Client: What is the target, and where does the antibody sit on it?

Consultant: It is a bacterial protein containing a quercetin 2,3-dioxygenase C-terminal cupin domain, and our sequence may cover just one domain. The site is a patch of strands and their connecting loops. All structures and outcomes we discuss are computed predictions, with no laboratory measurement behind them.

Client: Here is the target sequence: MRLLGSRDGRDGSISIHQDVNLYTAVLQEGETVSHALADKRVAWLQVVRGAVHLNDQMLTAGDGAAIAQESQITLQGASNDSEVLLFNMAA

The starting antibody Fv has a heavy chain (HC) and a light chain (LC), each numbered sequentially: VH: EVQLVESGGGVVQPGRSLRLSCAASGFDFSYASMHWVRQAPGKGLEWVAVIRGLTDRKYYADSVKGRFTISRDNSKSTLYLQMNNLRAEDTAVYYCARLPKYYAISKNGKSVQNDYWGQGTLVTVSS VL: QSVLTQPPSVSAAPGQKVTISCSGSSSNIGRLFVSWYQQLPGTAPKLLIYDNNNRASGIPDRFSGSKSGTSATLGITGLQTGDEADYYCGTWDVSLNGYVFGGGTKLTVL

How do they meet?

Consultant: The HC CDR3 loop runs along a target strand, with HC Ala104 and HC Ser106 making backbone hydrogen bonds to target Ala66 and Gly64. Other HC loops reach target His53, Glu70 and Gln76, while the LC touches target Gln69. We compare each step with the template, meaning the best design so far.

Client: The first step changes HC serine 106 to phenylalanine and LC arginine 31 to valine. What happens?

Consultant: The pair outperforms the starting design in silico and becomes the template. HC Phe106 keeps the backbone bond to target Gly64 and offers target Trp44 an aromatic partner in place of a small hydroxyl. LC Val31 rests against target Gln69, whereas the arginine only grazed target Ala68 and Ala91.

The pose also shifts: HC Tyr102 gains a backbone bond to target Ala68 and contact with Glu70, while HC Leu54 and HC Thr55 leave the target. Better packing is a plausible explanation, but neither mutation can take the credit alone.

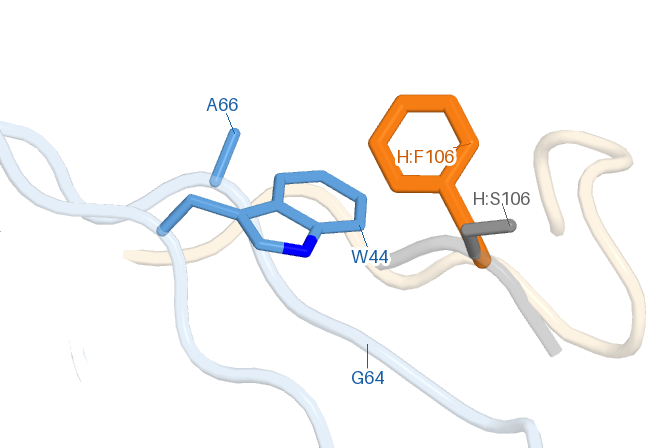
HC serine 106 to phenylalanine near target Trp44, Gly64 and Ala66, with the old side chain gray, the new one orange and target residues blue. Each close-up shows one of several predicted models, with close polar atoms joined by dashes; the discussion ignores those that don't recur across predictions.

Client: What about HC leucine 54 to lysine with LC phenylalanine 33 to arginine?

Consultant: This underperforms badly in silico, and no reliable pose emerges. HC Leu54 has no lasting target contact in the template, but LC Phe33 covers target Ala66 and Ala68. A charge probably suits those methyl groups poorly, though the lysine may contribute too.

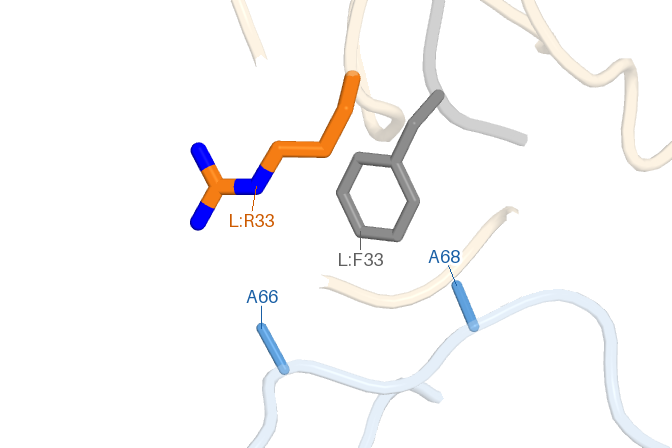
LC phenylalanine 33 to arginine beside target Ala66 and Ala68.

Client: And HC tyrosine 102 to phenylalanine?

Consultant: It outperforms the template in silico, so we carry it forward. Both residues bond to target Ala68 through the backbone and lie against target Glu70. The hydroxyl appears dispensable, and HC Tyr31 picks up contact with target Asn55, but the unchanged local contacts do not explain the gain.

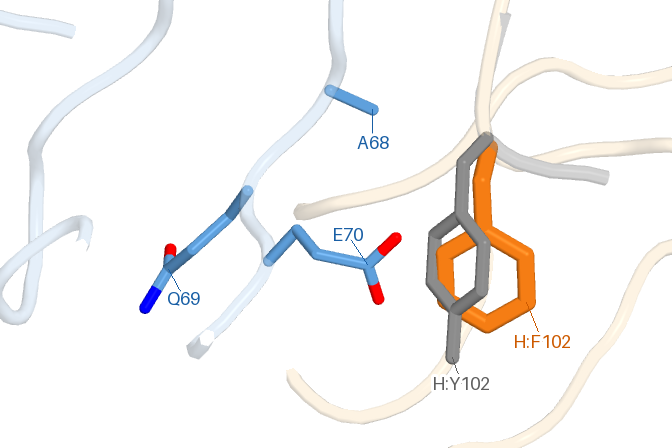
HC tyrosine 102 to phenylalanine near target Ala68, Gln69 and Glu70.

Client: Next comes HC serine 33 to asparagine with LC leucine 32 to tyrosine.

Consultant: In silico, the pair underperforms by a wide margin. LC Tyr32 hydrogen-bonds to the backbone of target Gln69, which the leucine only brushed, and HC Asn33 just reaches target Asp56. Meanwhile, HC Tyr31 loses target Asn55. The larger side chains may disturb the fit, and a new hydrogen bond is clearly no guarantee of improvement.

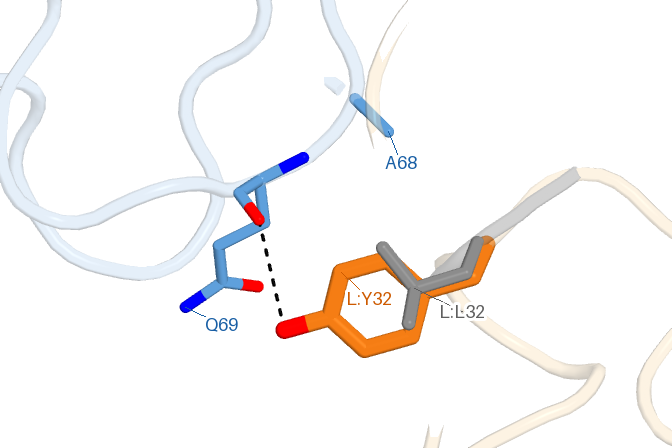
LC leucine 32 to tyrosine beside target Ala68 and Gln69.

Client: Suppose we change HC tyrosine 31 to isoleucine and LC phenylalanine 33 to isoleucine.

Consultant: The design underperforms heavily in silico, with no dependable placement. In the template, HC Tyr31 lies against target His53, Asn55 and Asp56 and hydrogen-bonds to Gln76, while LC Phe33 covers the target's alanines. Isoleucine is shorter and branches near the backbone, so it may fit either spot poorly. We cannot tell which.

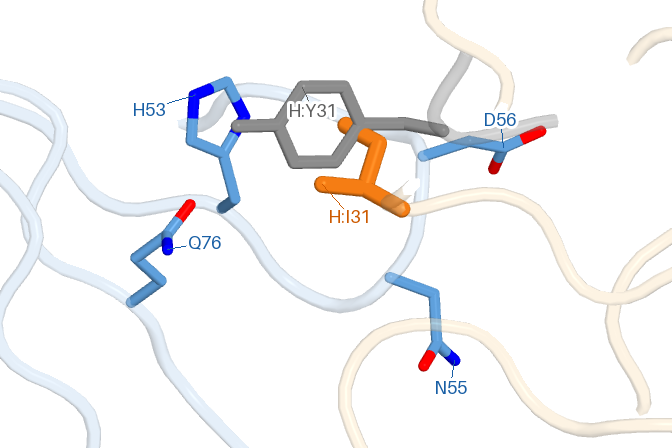
HC tyrosine 31 to isoleucine near target His53, Asn55, Asp56 and Gln76.

Client: How does HC lysine 101 to proline fare?

Consultant: It underperforms sharply in silico. The lysine only skims target Ala68, and the proline skims target Asn55. Contacts rearrange elsewhere, with HC Ser33 bonding to target Asn55 and HC Tyr31 losing that residue. Proline may restrict the loop unfavorably, or the lysine's charge may matter.

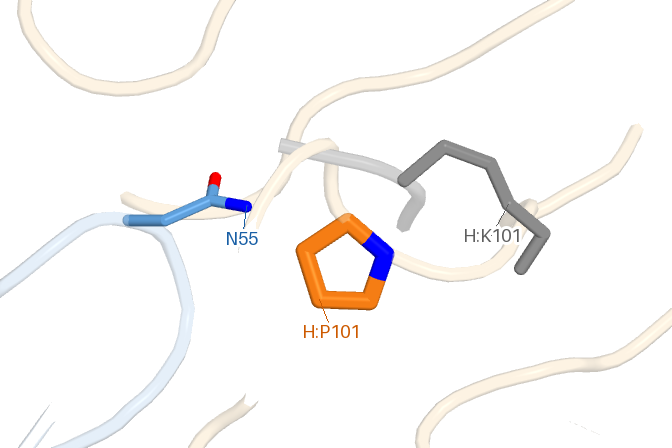
HC lysine 101 to proline near target Asn55.

Client: What does HC tyrosine 103 to serine do?

Consultant: The result underperforms severely in silico, and the complex cannot be modelled with confidence. In the template, the tyrosine nestles against target Leu54, Asn55 and Ile67 and hydrogen-bonds to Glu70. Serine retains a hydroxyl but probably leaves that partly hydrophobic space empty.

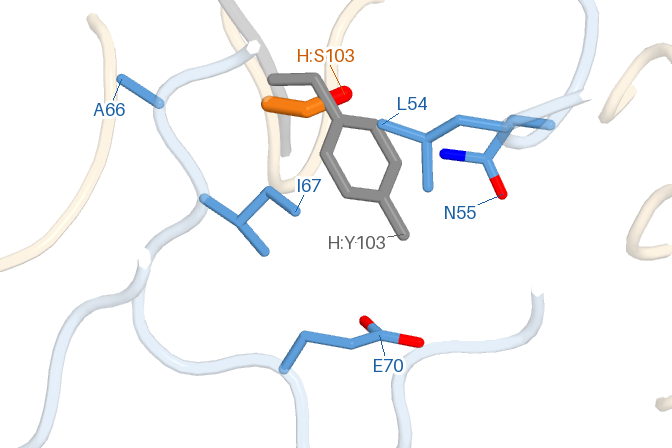
HC tyrosine 103 to serine among target Leu54, Asn55, Ala66, Ile67 and Glu70.

Client: And HC tyrosine 103 to asparagine, together with LC valine 31 to glutamine?

Consultant: That also underperforms greatly in silico, without a trustworthy pose. A small amide seems a poor substitute for a ring against target Leu54 and Ile67. However, the valine resting on target Gln69 is replaced too, so this step cannot separate the effects.

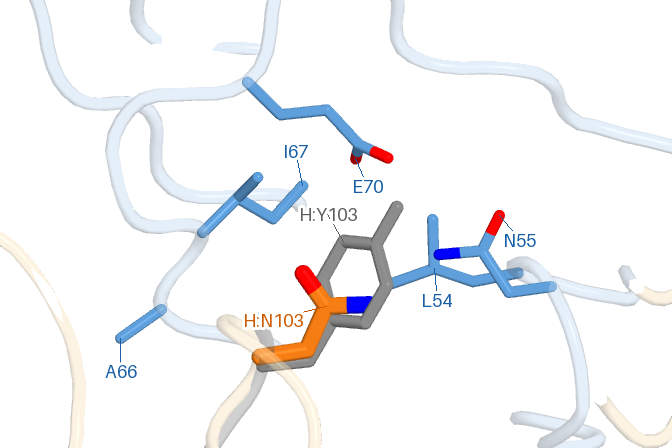
HC tyrosine 103 to asparagine among target Leu54, Asn55, Ala66, Ile67 and Glu70.

Client: What about HC alanine 32 to serine?

Consultant: It roughly matches the template in silico, and we keep alanine. Both small residues sit against target Asp56, and the added hydroxyl brings no apparent advantage.

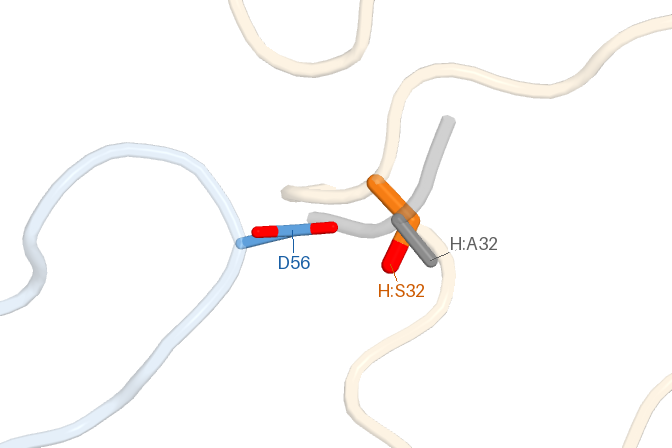
HC alanine 32 to serine beside target Asp56.

Client: Now take HC tyrosine 31 to asparagine with HC asparagine 114 to tyrosine.

Consultant: Together they underperform markedly in silico and leave the pose uncertain. Asparagine may offer too little nonpolar surface where HC Tyr31 meets target Asn55 and Asp56. HC Asn114 has no stable target contact, but a bulky ring there could disturb the loop.

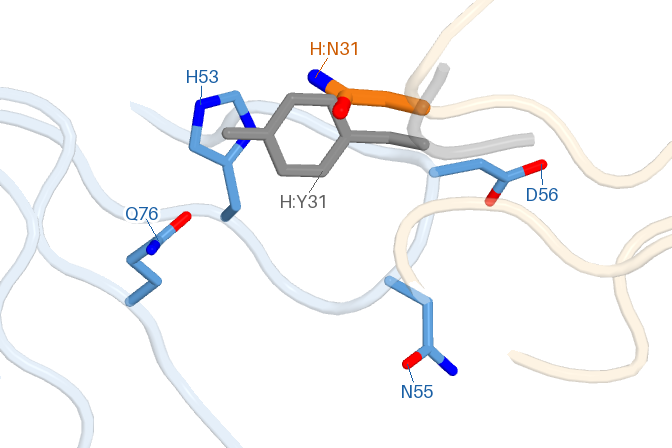
HC tyrosine 31 to asparagine, laid onto the template's pose near target His53, Asn55, Asp56 and Gln76.

Client: How about HC tyrosine 31 to leucine with HC phenylalanine 102 to glycine?

Consultant: This combination outperforms the template in silico and replaces it. HC Leu31 stays against target Asn55 and Asp56 while giving up His53 and Gln76, so those latter contacts appear expendable. HC Gly102 keeps the backbone bond to target Ala68, and its backbone now bonds to Glu70, where the ring used to rest.

Nearby, HC Lys101 settles against target Gln69 and bonds to its backbone. HC Lys107 gains target Leu59, while LC Phe33 loses target Ala68. Glycine may let the loop lie closer, though neither mutation is tested alone.

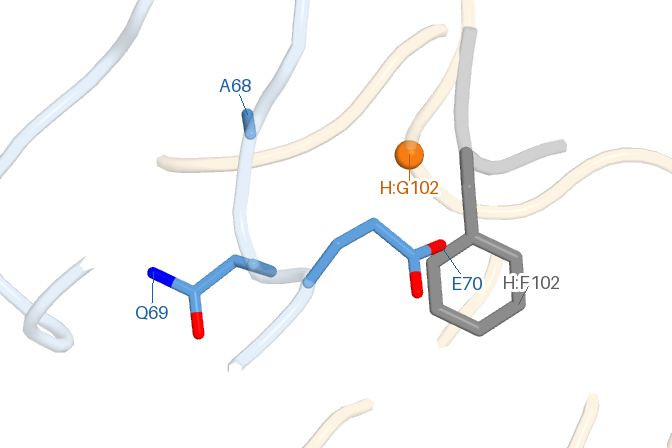
HC phenylalanine 102 to glycine near target Ala68, Gln69 and Glu70.

Client: What if this template gets HC tyrosine 103 to asparagine by itself?

Consultant: It underperforms drastically in silico, with no convincing pose. Here the single mutation is enough, which suggests that the ring's packing against target Leu54, Asn55, Ile67 and Glu70 anchors the loop.

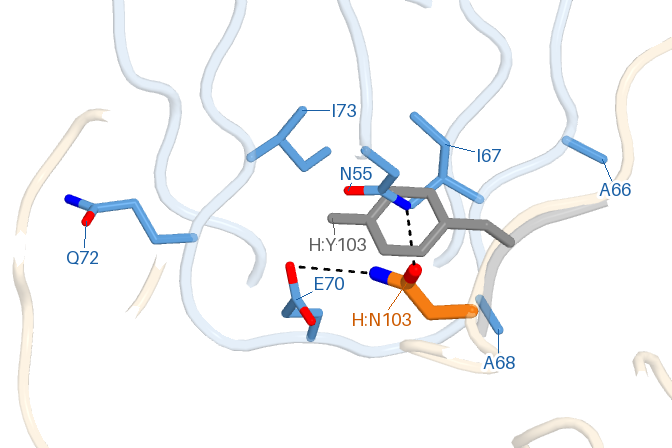
HC tyrosine 103 to asparagine near target Asn55, Ile67, Glu70 and Ile73.

Client: Consider HC arginine 52 to serine with HC glycine 102 to proline.

Consultant: The pair underperforms substantially in silico and yields no reliable complex. HC Arg52, initially in a salt bridge with target Glu70, only grazes it in this template. Proline lacks an amide hydrogen and restricts the backbone, so it could disrupt position 102's bonds to target Ala68 and Glu70. Losing the arginine's charge may also count.

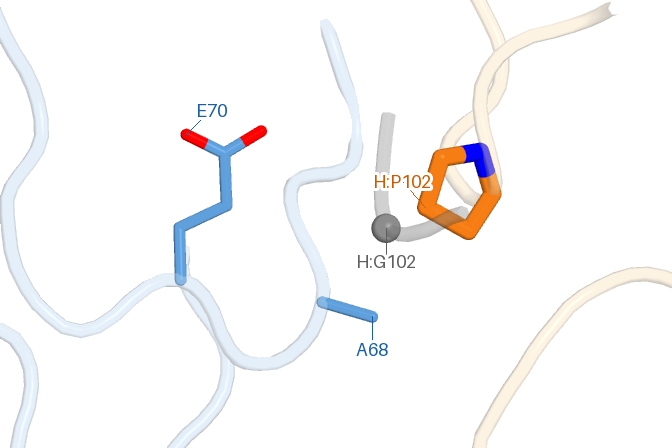
HC glycine 102 to proline beside target Ala68 and Glu70.

Client: And HC isoleucine 105 to methionine?

Consultant: The two versions are about level in silico, so isoleucine stays. Methionine keeps the contact with target Gln57 and extends to Leu54 and Asn55, but HC Leu31 loses target Asn55. The gain and loss may cancel.

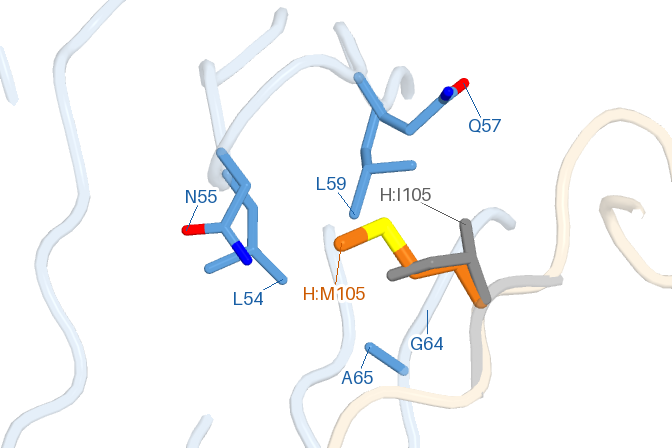
HC isoleucine 105 to methionine near target Leu54, Asn55, Gln57 and Leu59.

Client: What happens with HC tyrosine 103 to phenylalanine?

Consultant: It performs much like the template in silico, and tyrosine remains. Phenylalanine preserves the packing against target Leu54, Asn55, Ile67 and Glu70. Set beside the serine and asparagine results, this suggests the ring matters far more than the hydroxyl.

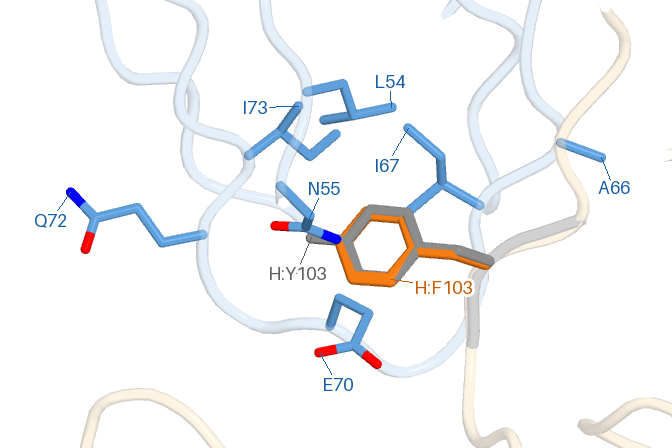
HC tyrosine 103 to phenylalanine near target Leu54, Asn55, Ile67 and Glu70.

Client: How does HC lysine 101 to glycine compare?

Consultant: In silico it underperforms by a long way. The lysine's packing and hydrogen bond at target Gln69 disappear, leaving glycine faintly touching Glu70, and HC Lys107 loses target Leu59. Proline also fared badly here before the Gln69 contacts existed, so lysine may additionally help through its charge or the loop's shape.

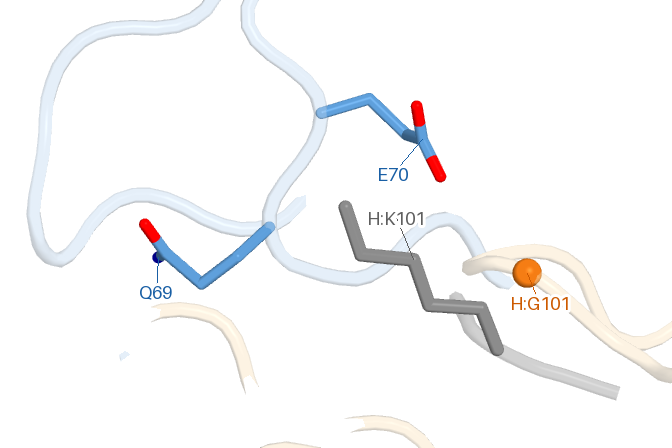
HC lysine 101 to glycine beside target Gln69 and Glu70.

Client: What about HC asparagine 108 to tyrosine with LC valine 94 to glutamine?

Consultant: They underperform considerably in silico. Position 108 loses its backbone hydrogen bond to target Asp63, which the tyrosine merely brushes. LC Gln94 trades valine's packing on target Gln69 for a bond to its backbone, while HC Lys101 loses its hold on that residue. The glutamine may compete with the lysine, but either mutation could be responsible.

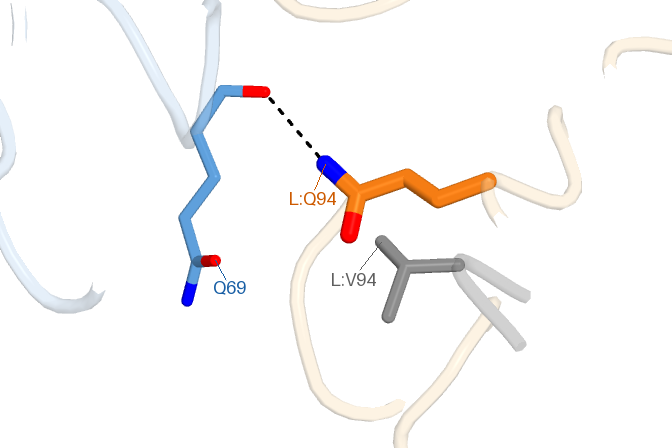
LC valine 94 to glutamine beside target Gln69.

Client: And HC glycine 102 to methionine with HC isoleucine 105 to aspartate?

Consultant: This design underperforms steeply in silico, with no credible pose. Methionine might disturb the glycine's bonds to target Ala68 and Glu70, although earlier templates accommodate large rings there. Aspartate replaces a nonpolar contact on target Gln57 with a charge near Leu54, which seems the likelier problem, though that remains untested.

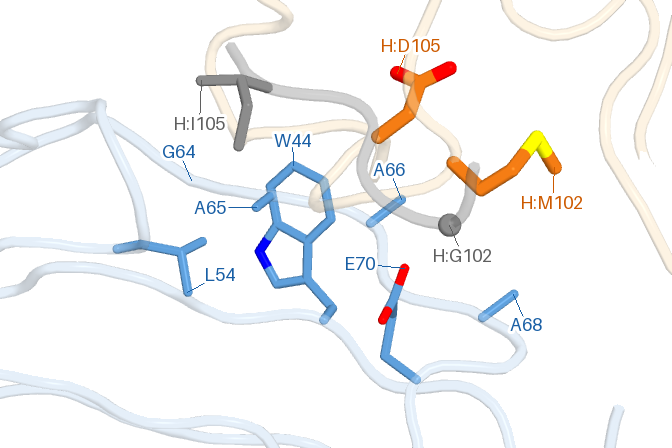
HC glycine 102 to methionine and HC isoleucine 105 to aspartate, laid onto the template's pose near target Trp44, Leu54, Ala68 and Glu70.

Client: Which design comes out best overall?

Consultant: The one carrying HC Leu31, HC Gly102, HC Phe106 and LC Val31. It far outperforms the starting design in silico, and its interface is predicted with confidence. Its sequence is: VH: EVQLVESGGGVVQPGRSLRLSCAASGFDFSLASMHWVRQAPGKGLEWVAVIRGLTDRKYYADSVKGRFTISRDNSKSTLYLQMNNLRAEDTAVYYCARLPKGYAIFKNGKSVQNDYWGQGTLVTVSS VL: QSVLTQPPSVSAAPGQKVTISCSGSSSNIGVLFVSWYQQLPGTAPKLLIYDNNNRASGIPDRFSGSKSGTSATLGITGLQTGDEADYYCGTWDVSLNGYVFGGGTKLTVL

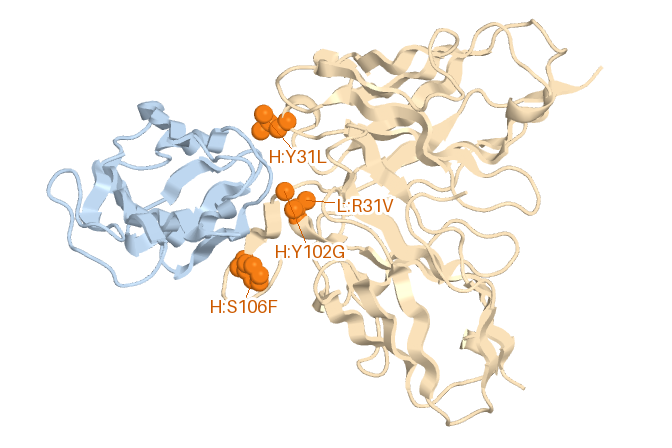
The final complex, with the target pale blue, the binder pale orange and side chains that differ from the start as orange spheres.

Client: So what does this target want from a binder?

Consultant: The predictions favor an HC CDR3 loop that pairs with the target's backbone, through HC positions 102, 104 and 106 bonding to target Ala68, Ala66 and Gly64. The clearest side-chain preferences are an aromatic ring at HC 103, against target Leu54 and Ile67, and lysine at HC 101, beside target Gln69. HC 105 accepts isoleucine or methionine.

With less certainty, because the mutations come in pairs, they favor phenylalanine at HC 106 against target Trp44, glycine at HC 102 and leucine at HC 31. The best model also has nonpolar LC residues 31, 32 and 94 around target Gln69, LC Phe33 on target Ala66, and HC Asn108 bonded to target Asp63. Its salt bridge from HC Arg98 to target Asp56 is not tested by any mutation.

The predictions argue against small polar residues at HC 103 and against proline or glycine at HC 101. More tentatively, they discourage proline at HC 102, charges on nonpolar patches, and larger polar LC side chains reaching for target Gln69.